Designing a nanobody against a Poribacteria arsenate reductase

The chosen site on this arsenate reductase (glutaredoxin) from a Poribacteria bacterium mixes acidic and basic side chains with hydrophobic ones and with exposed backbone. A binder must cover the greasy parts while offering partners to the polar groups it takes away from water. All structures and outcomes described here are model predictions, and none has been measured.

The target sequence is: MAKDWTLYHNPGCSKSRAAMAYLTDEGIDVDVVEYLDAPPTEGDIRNLLGKLGLAVRDIIRDGEDEYDEAGLGDETLSDGALIAAIVKQPILLQRPIIVRGDSAVIGRPTETIDDLR

The starting nanobody, our first working design, is: QVQLVESGGGLVQAGGSLRLSCAASGRPISDFSIGWFRQAPGKEREFVAAISHLRDRTYYADSVKGRFTISRDNAKNTVYLQMNSLKPEDTAVYYCAAHWALGPKVLRGENYKYWGQGTQVTVSS

Residues are numbered sequentially along each chain, with no antibody numbering scheme. Every change is made in the binder's working design, and the target's residues are marked as such.

At the start, Arg27 in the binder's CDR1 loop pairs with target Glu111. CDR2 meets the target around its Arg57, Asp58, Ile106 and Arg108, while CDR3 covers target Leu54 and the stretch from Pro109 to Thr112.

Candidate 1. Glycine 103, a CDR3 residue that grazes target Leu54 and Asp58, changes to serine. Predicted affinity decreases, and the change is dropped. The complex has no reliable pose, so the reason is uncertain, but the loop may need glycine's small size or backbone freedom.

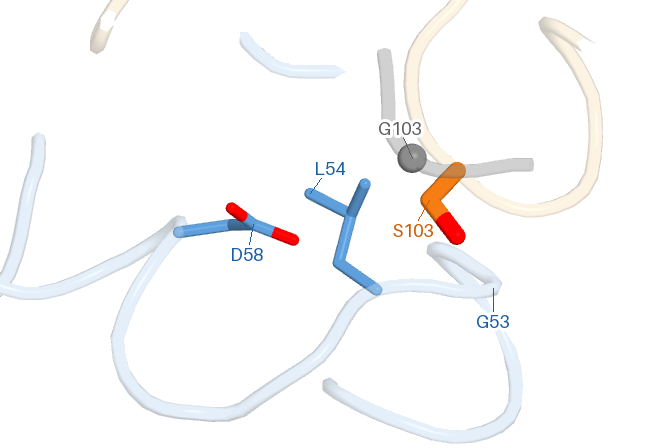
Glycine 103 to serine near target Gly53, Leu54 and Asp58, with the old side chain gray, the new one orange and target residues blue. Each close-up shows one of several predicted models, with close polar atoms joined by dashes; some don't hold up in repeat predictions, and the text doesn't count them.

Candidate 2. Arginine 27 changes to tyrosine and tryptophan 100 to histidine. The arginine forms the salt bridge with target Glu111, and the tryptophan, in CDR3, rests on target Pro109, Glu111 and Thr112. Predicted affinity decreases sharply, so neither is kept. No dependable pose emerges. Losing the charge pair, the broad ring or both could be responsible.

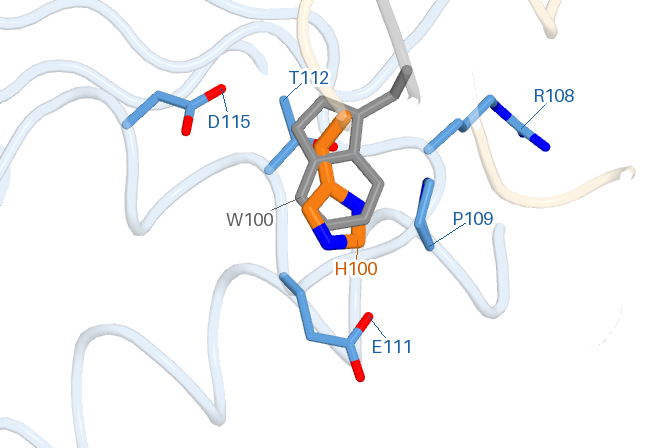
Tryptophan 100 to histidine, with target Arg108, Pro109, Glu111, Thr112 and Asp115.

Candidate 3. Arginine 27 to glycine is combined with leucine 54 to tryptophan. The old residues supply the Glu111 salt bridge and, from CDR2, packing against target Ile106 and Arg108. A large decrease in predicted affinity rules out the pair. The binder cannot be placed with confidence. Tryptophan may be too bulky here, but its effect cannot be separated from that of removing the arginine.

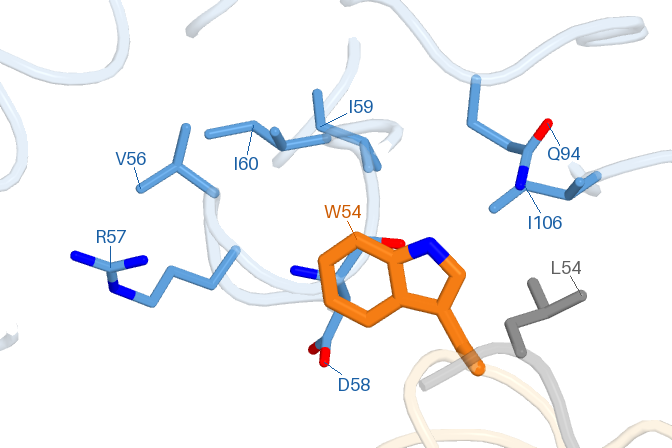
Leucine 54 to tryptophan, laid onto the earlier design's pose, near target Arg57, Asp58, Ile60, Gln94 and Ile106.

Candidate 4. In CDR2, histidine 53 changes to arginine and arginine 55 to tyrosine. His53 hydrogen-bonds to the backbone of target Arg108. Arg55 lies against target Arg57 and bonds to its backbone, bringing two positive charges together. Predicted affinity increases, and both changes enter the working design. Arg53 now bonds to the backbones of target Ile106 and Arg108. Tyr55 packs against target Asp58 and hydrogen-bonds to target Gln94 and the Ile60 backbone. The added bonds and the relief of charge repulsion may each contribute.

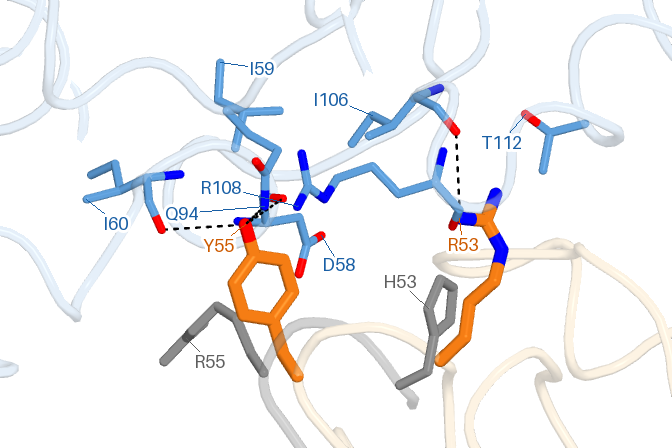
Histidine 53 to arginine and arginine 55 to tyrosine, with target Asp58, Ile60, Gln94, Ile106 and Arg108.

Candidate 5. Leucine 54, which sits against target Ile106 and Arg108, changes to isoleucine. This increases predicted affinity and is carried forward. The partners remain the same, so the gain probably comes from shape: isoleucine branches nearer the backbone and may fit this surface more closely.

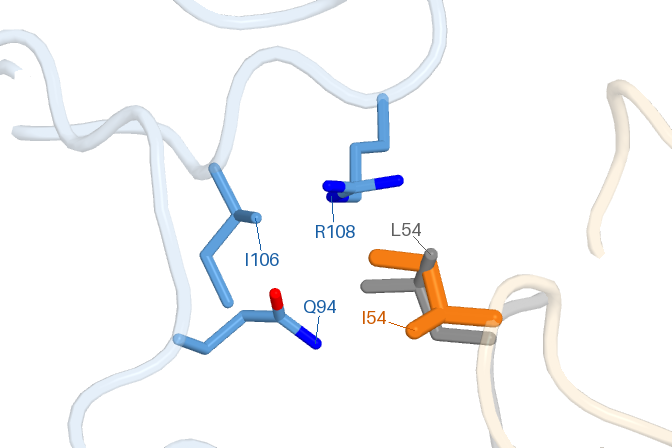
Leucine 54 to isoleucine, with target Gln94, Ile106 and Arg108.

Candidate 6. Tyrosine 55 changes to leucine and lysine 105 to arginine. In the working design, Tyr55 leans on target Asp58 and hydrogen-bonds to target Gln94 and the Asp58 and Ile60 backbones. Lys105, in CDR3, only brushes target Leu52. Predicted affinity increases, and both are kept. Leu55 retains just the packing on Asp58, while Arg105 gains a hydrogen bond to the Leu52 backbone. The tyrosine's bonds therefore seem dispensable, although the new arginine could be making up for their loss.

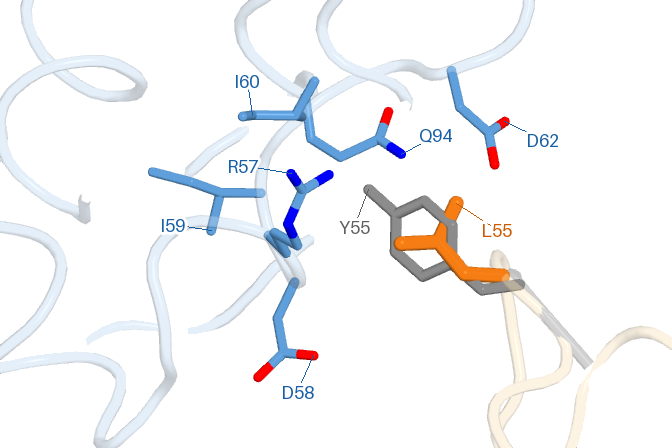
Tyrosine 55 to leucine, with target Arg57, Asp58, Ile60, Asp62 and Gln94.

Candidate 7. Arginine 27, the partner of target Glu111, changes to histidine. Histidine 99, a CDR3 residue without a lasting target contact, changes to aspartate. Predicted affinity is essentially unchanged, and the working design stands. Neither new residue holds a contact with the target. The salt bridge may be worth little, as is common for charge pairs exposed to water, unless the second change offsets its loss.

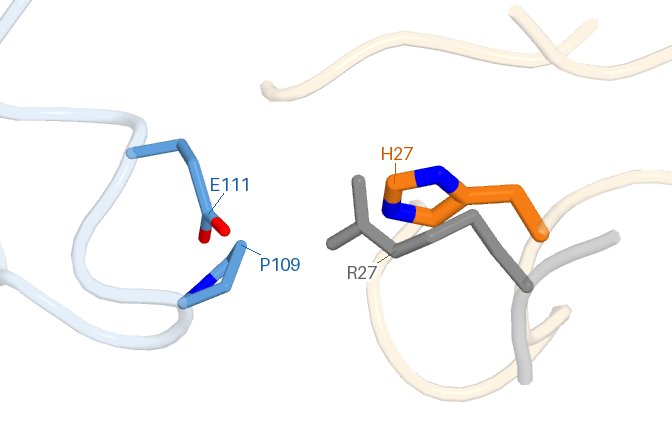
Arginine 27 to histidine, with target Pro109 and Glu111.

Candidate 8. Leucine 55, packed against target Asp58, changes to isoleucine, and histidine 99, with no stable target partner, changes to glycine. Predicted affinity decreases steeply, and both are discarded. Ile55 still touches Asp58 and Gly99 gains no partner, so the contacts do not explain the result. Glycine might loosen CDR3, or the new branching at 55 might strain CDR2.

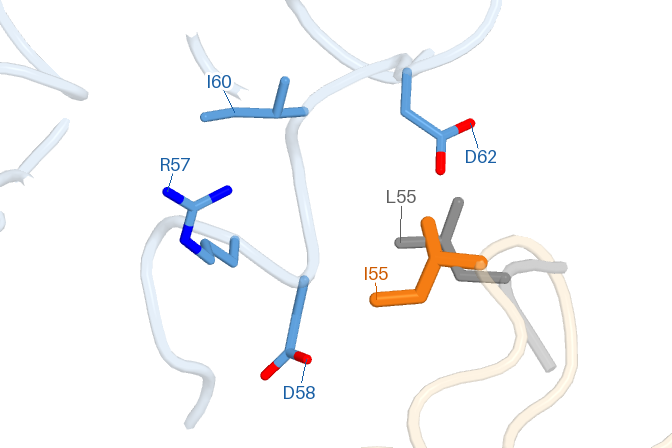
Leucine 55 to isoleucine, with target Arg57, Asp58, Ile60 and Asp62.

Candidate 9. Arginine 53 to isoleucine comes with glycine 103 to arginine. Arg53 bonds to the backbones of target Ile106 and Arg108, and Gly103 lightly touches target Leu54. The decrease in predicted affinity is large, and neither change is retained. The pose becomes unreliable. Isoleucine's side chain cannot donate hydrogen bonds, and arginine may crowd a position where even serine is disfavored, so either could be the cause.

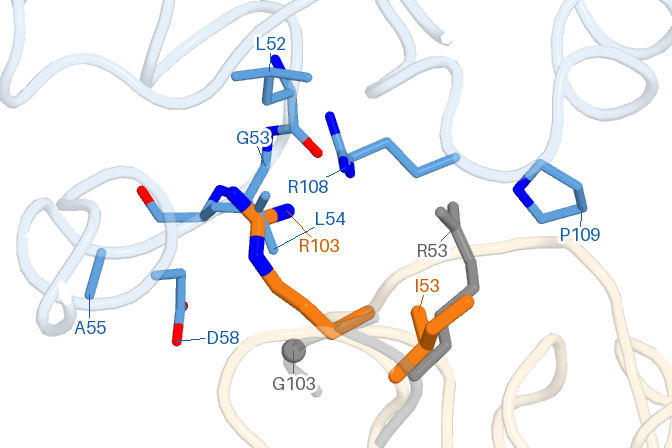
Arginine 53 to isoleucine and glycine 103 to arginine, laid onto the earlier design's pose, near target Leu54, Asp58, Arg108 and Pro109.

Candidate 10. The binder's arginine 57, in CDR2, changes to tryptophan. The arginine packs against target Asp58 and forms a salt bridge with it. Predicted affinity decreases, so arginine stays. The tryptophan lies against target Arg57 and hydrogen-bonds to Asp58, but a neutral donor is probably a poorer partner for that carboxylate than a positive charge.

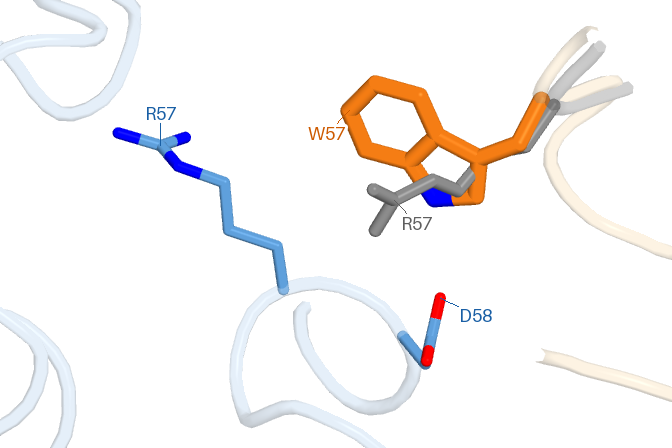
Binder arginine 57 to tryptophan, with target Arg57 and Asp58.

Candidate 11. Proline 104, a CDR3 residue in glancing contact with target Gly53, changes to arginine. With predicted affinity decreasing, the change is set aside. The arginine finds no consistent partner, and the loop may miss the rigidity of proline's ring.

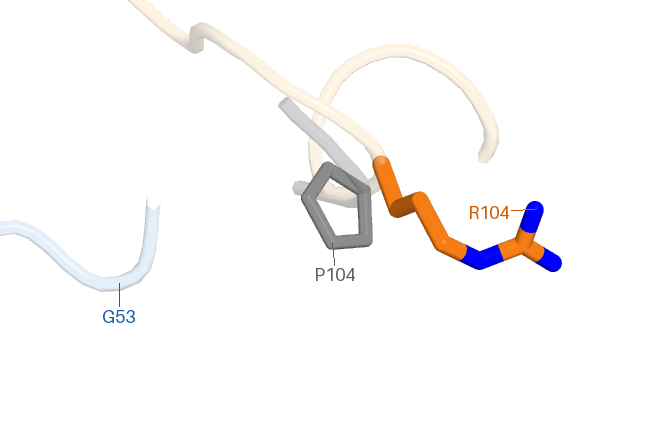
Proline 104 to arginine, with target Gly53.

Candidate 12. Leucine 102 in CDR3, which packs against target Leu54, changes to alanine. Predicted affinity decreases greatly, and leucine is retained. The model no longer settles on a trustworthy pose. A lone methyl group probably cannot replace the contact between two leucines, which suggests that this is a hydrophobic anchor.

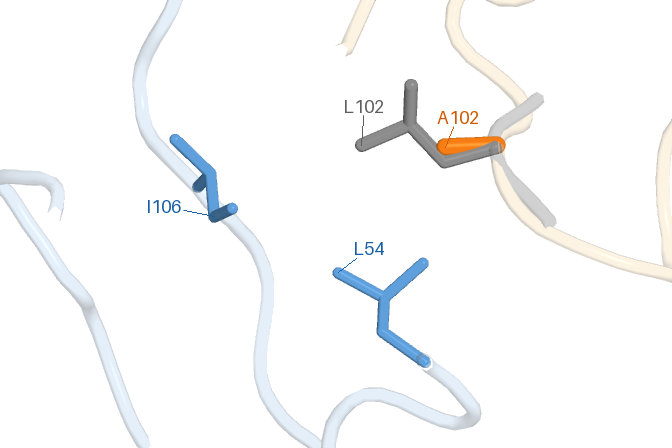
Leucine 102 to alanine, with target Leu54 and Ile106.

Candidate 13. Tryptophan 100 changes to histidine, this time alone. In the working design its ring spans target Pro109, Glu111, Thr112 and Asp115. A large decrease in predicted affinity follows, and the change is rejected. Histidine hydrogen-bonds to Asp115 but loses the packing, so this patch appears to value broad coverage over one polar bond. The same loss could account for much of candidate 2's result.

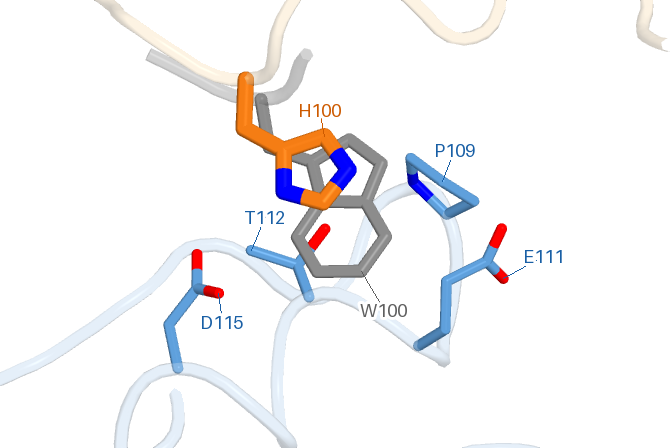
Tryptophan 100 to histidine, with target Pro109, Glu111, Thr112 and Asp115.

Candidate 14. Isoleucine 54, against target Ile106 and Arg108, changes back to leucine. Predicted affinity decreases, and isoleucine remains. Leucine touches the same residues, again pointing to shape. The preference seen in candidate 5 thus holds with a different neighbor at 55.

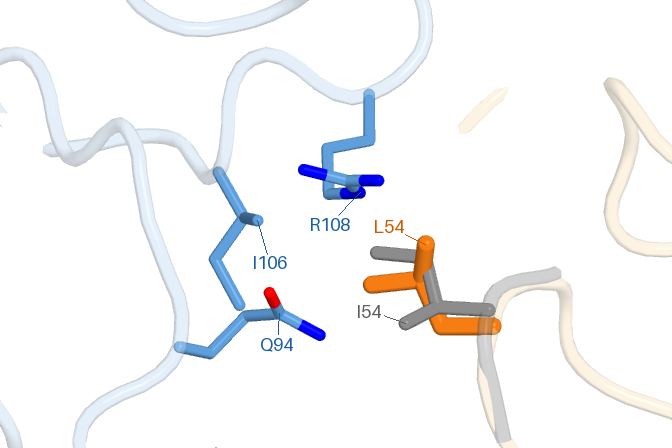
Isoleucine 54 to leucine, with target Gln94, Ile106 and Arg108.

Candidate 15. Serine 52, a CDR2 residue that makes no persistent target contact, changes to threonine. Predicted affinity increases, and the change joins the working design. Thr52 does not engage the target either, but binder Arg57 gains a hydrogen bond to the backbone of target Arg57. The extra methyl group may act indirectly by steadying the loop.

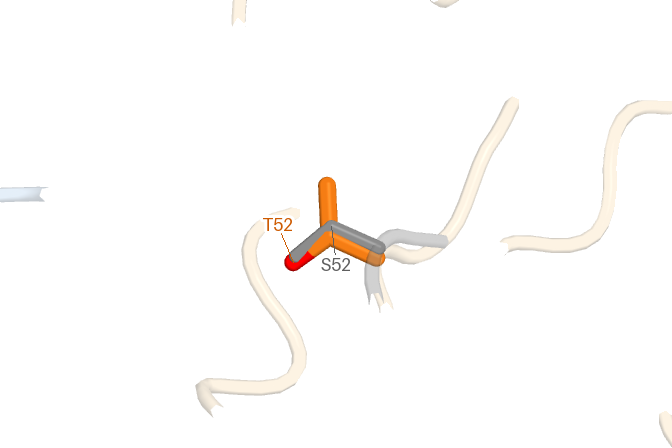
Serine 52 to threonine, with no target residue close enough to be drawn.

Candidate 15 is the best design overall, with a large increase in predicted affinity over the start and a moderately confident modelled interface. It differs from the starting nanobody by Thr52, Arg53, Ile54, Leu55 and Arg105.

Its sequence is: QVQLVESGGGLVQAGGSLRLSCAASGRPISDFSIGWFRQAPGKEREFVAAITRILDRTYYADSVKGRFTISRDNAKNTVYLQMNSLKPEDTAVYYCAAHWALGPRVLRGENYKYWGQGTQVTVSS

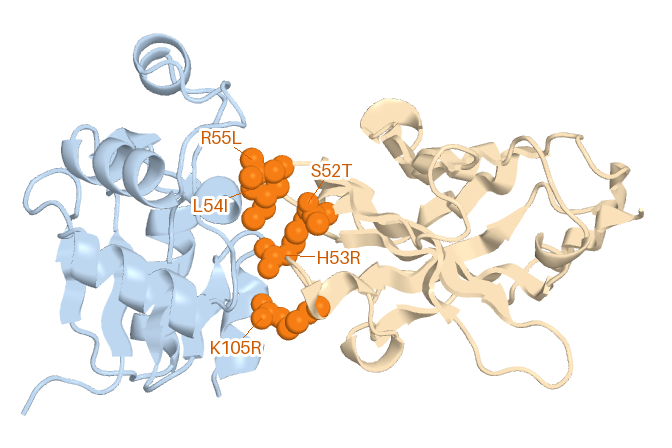
The final complex, with the target pale blue, the binder pale orange and side chains that differ from the start as orange spheres.

For this target, the predictions favor an interface carried by three hydrophobic binder residues: a broad tryptophan at 100 over target Pro109, Glu111, Thr112 and Asp115, a leucine at 102 against target Leu54, and an isoleucine at 54 against target Ile106 and Arg108. Around these, they favor arginine at 57 to pair with target Asp58, and threonine at 52, probably as loop support. Arginines at 53 and 105, which bond to target backbone, and leucine at 55, which packs on target Asp58, are also favored, though each is supported only by paired changes. The salt bridge from binder Arg27 appears less important.

The predictions argue against shrinking binder residues 100 or 102, removing the charge at 57, or replacing Gly103 or Pro104 with the side chains tried. It also seems prudent to avoid a positive charge at binder position 55, beside target Arg57.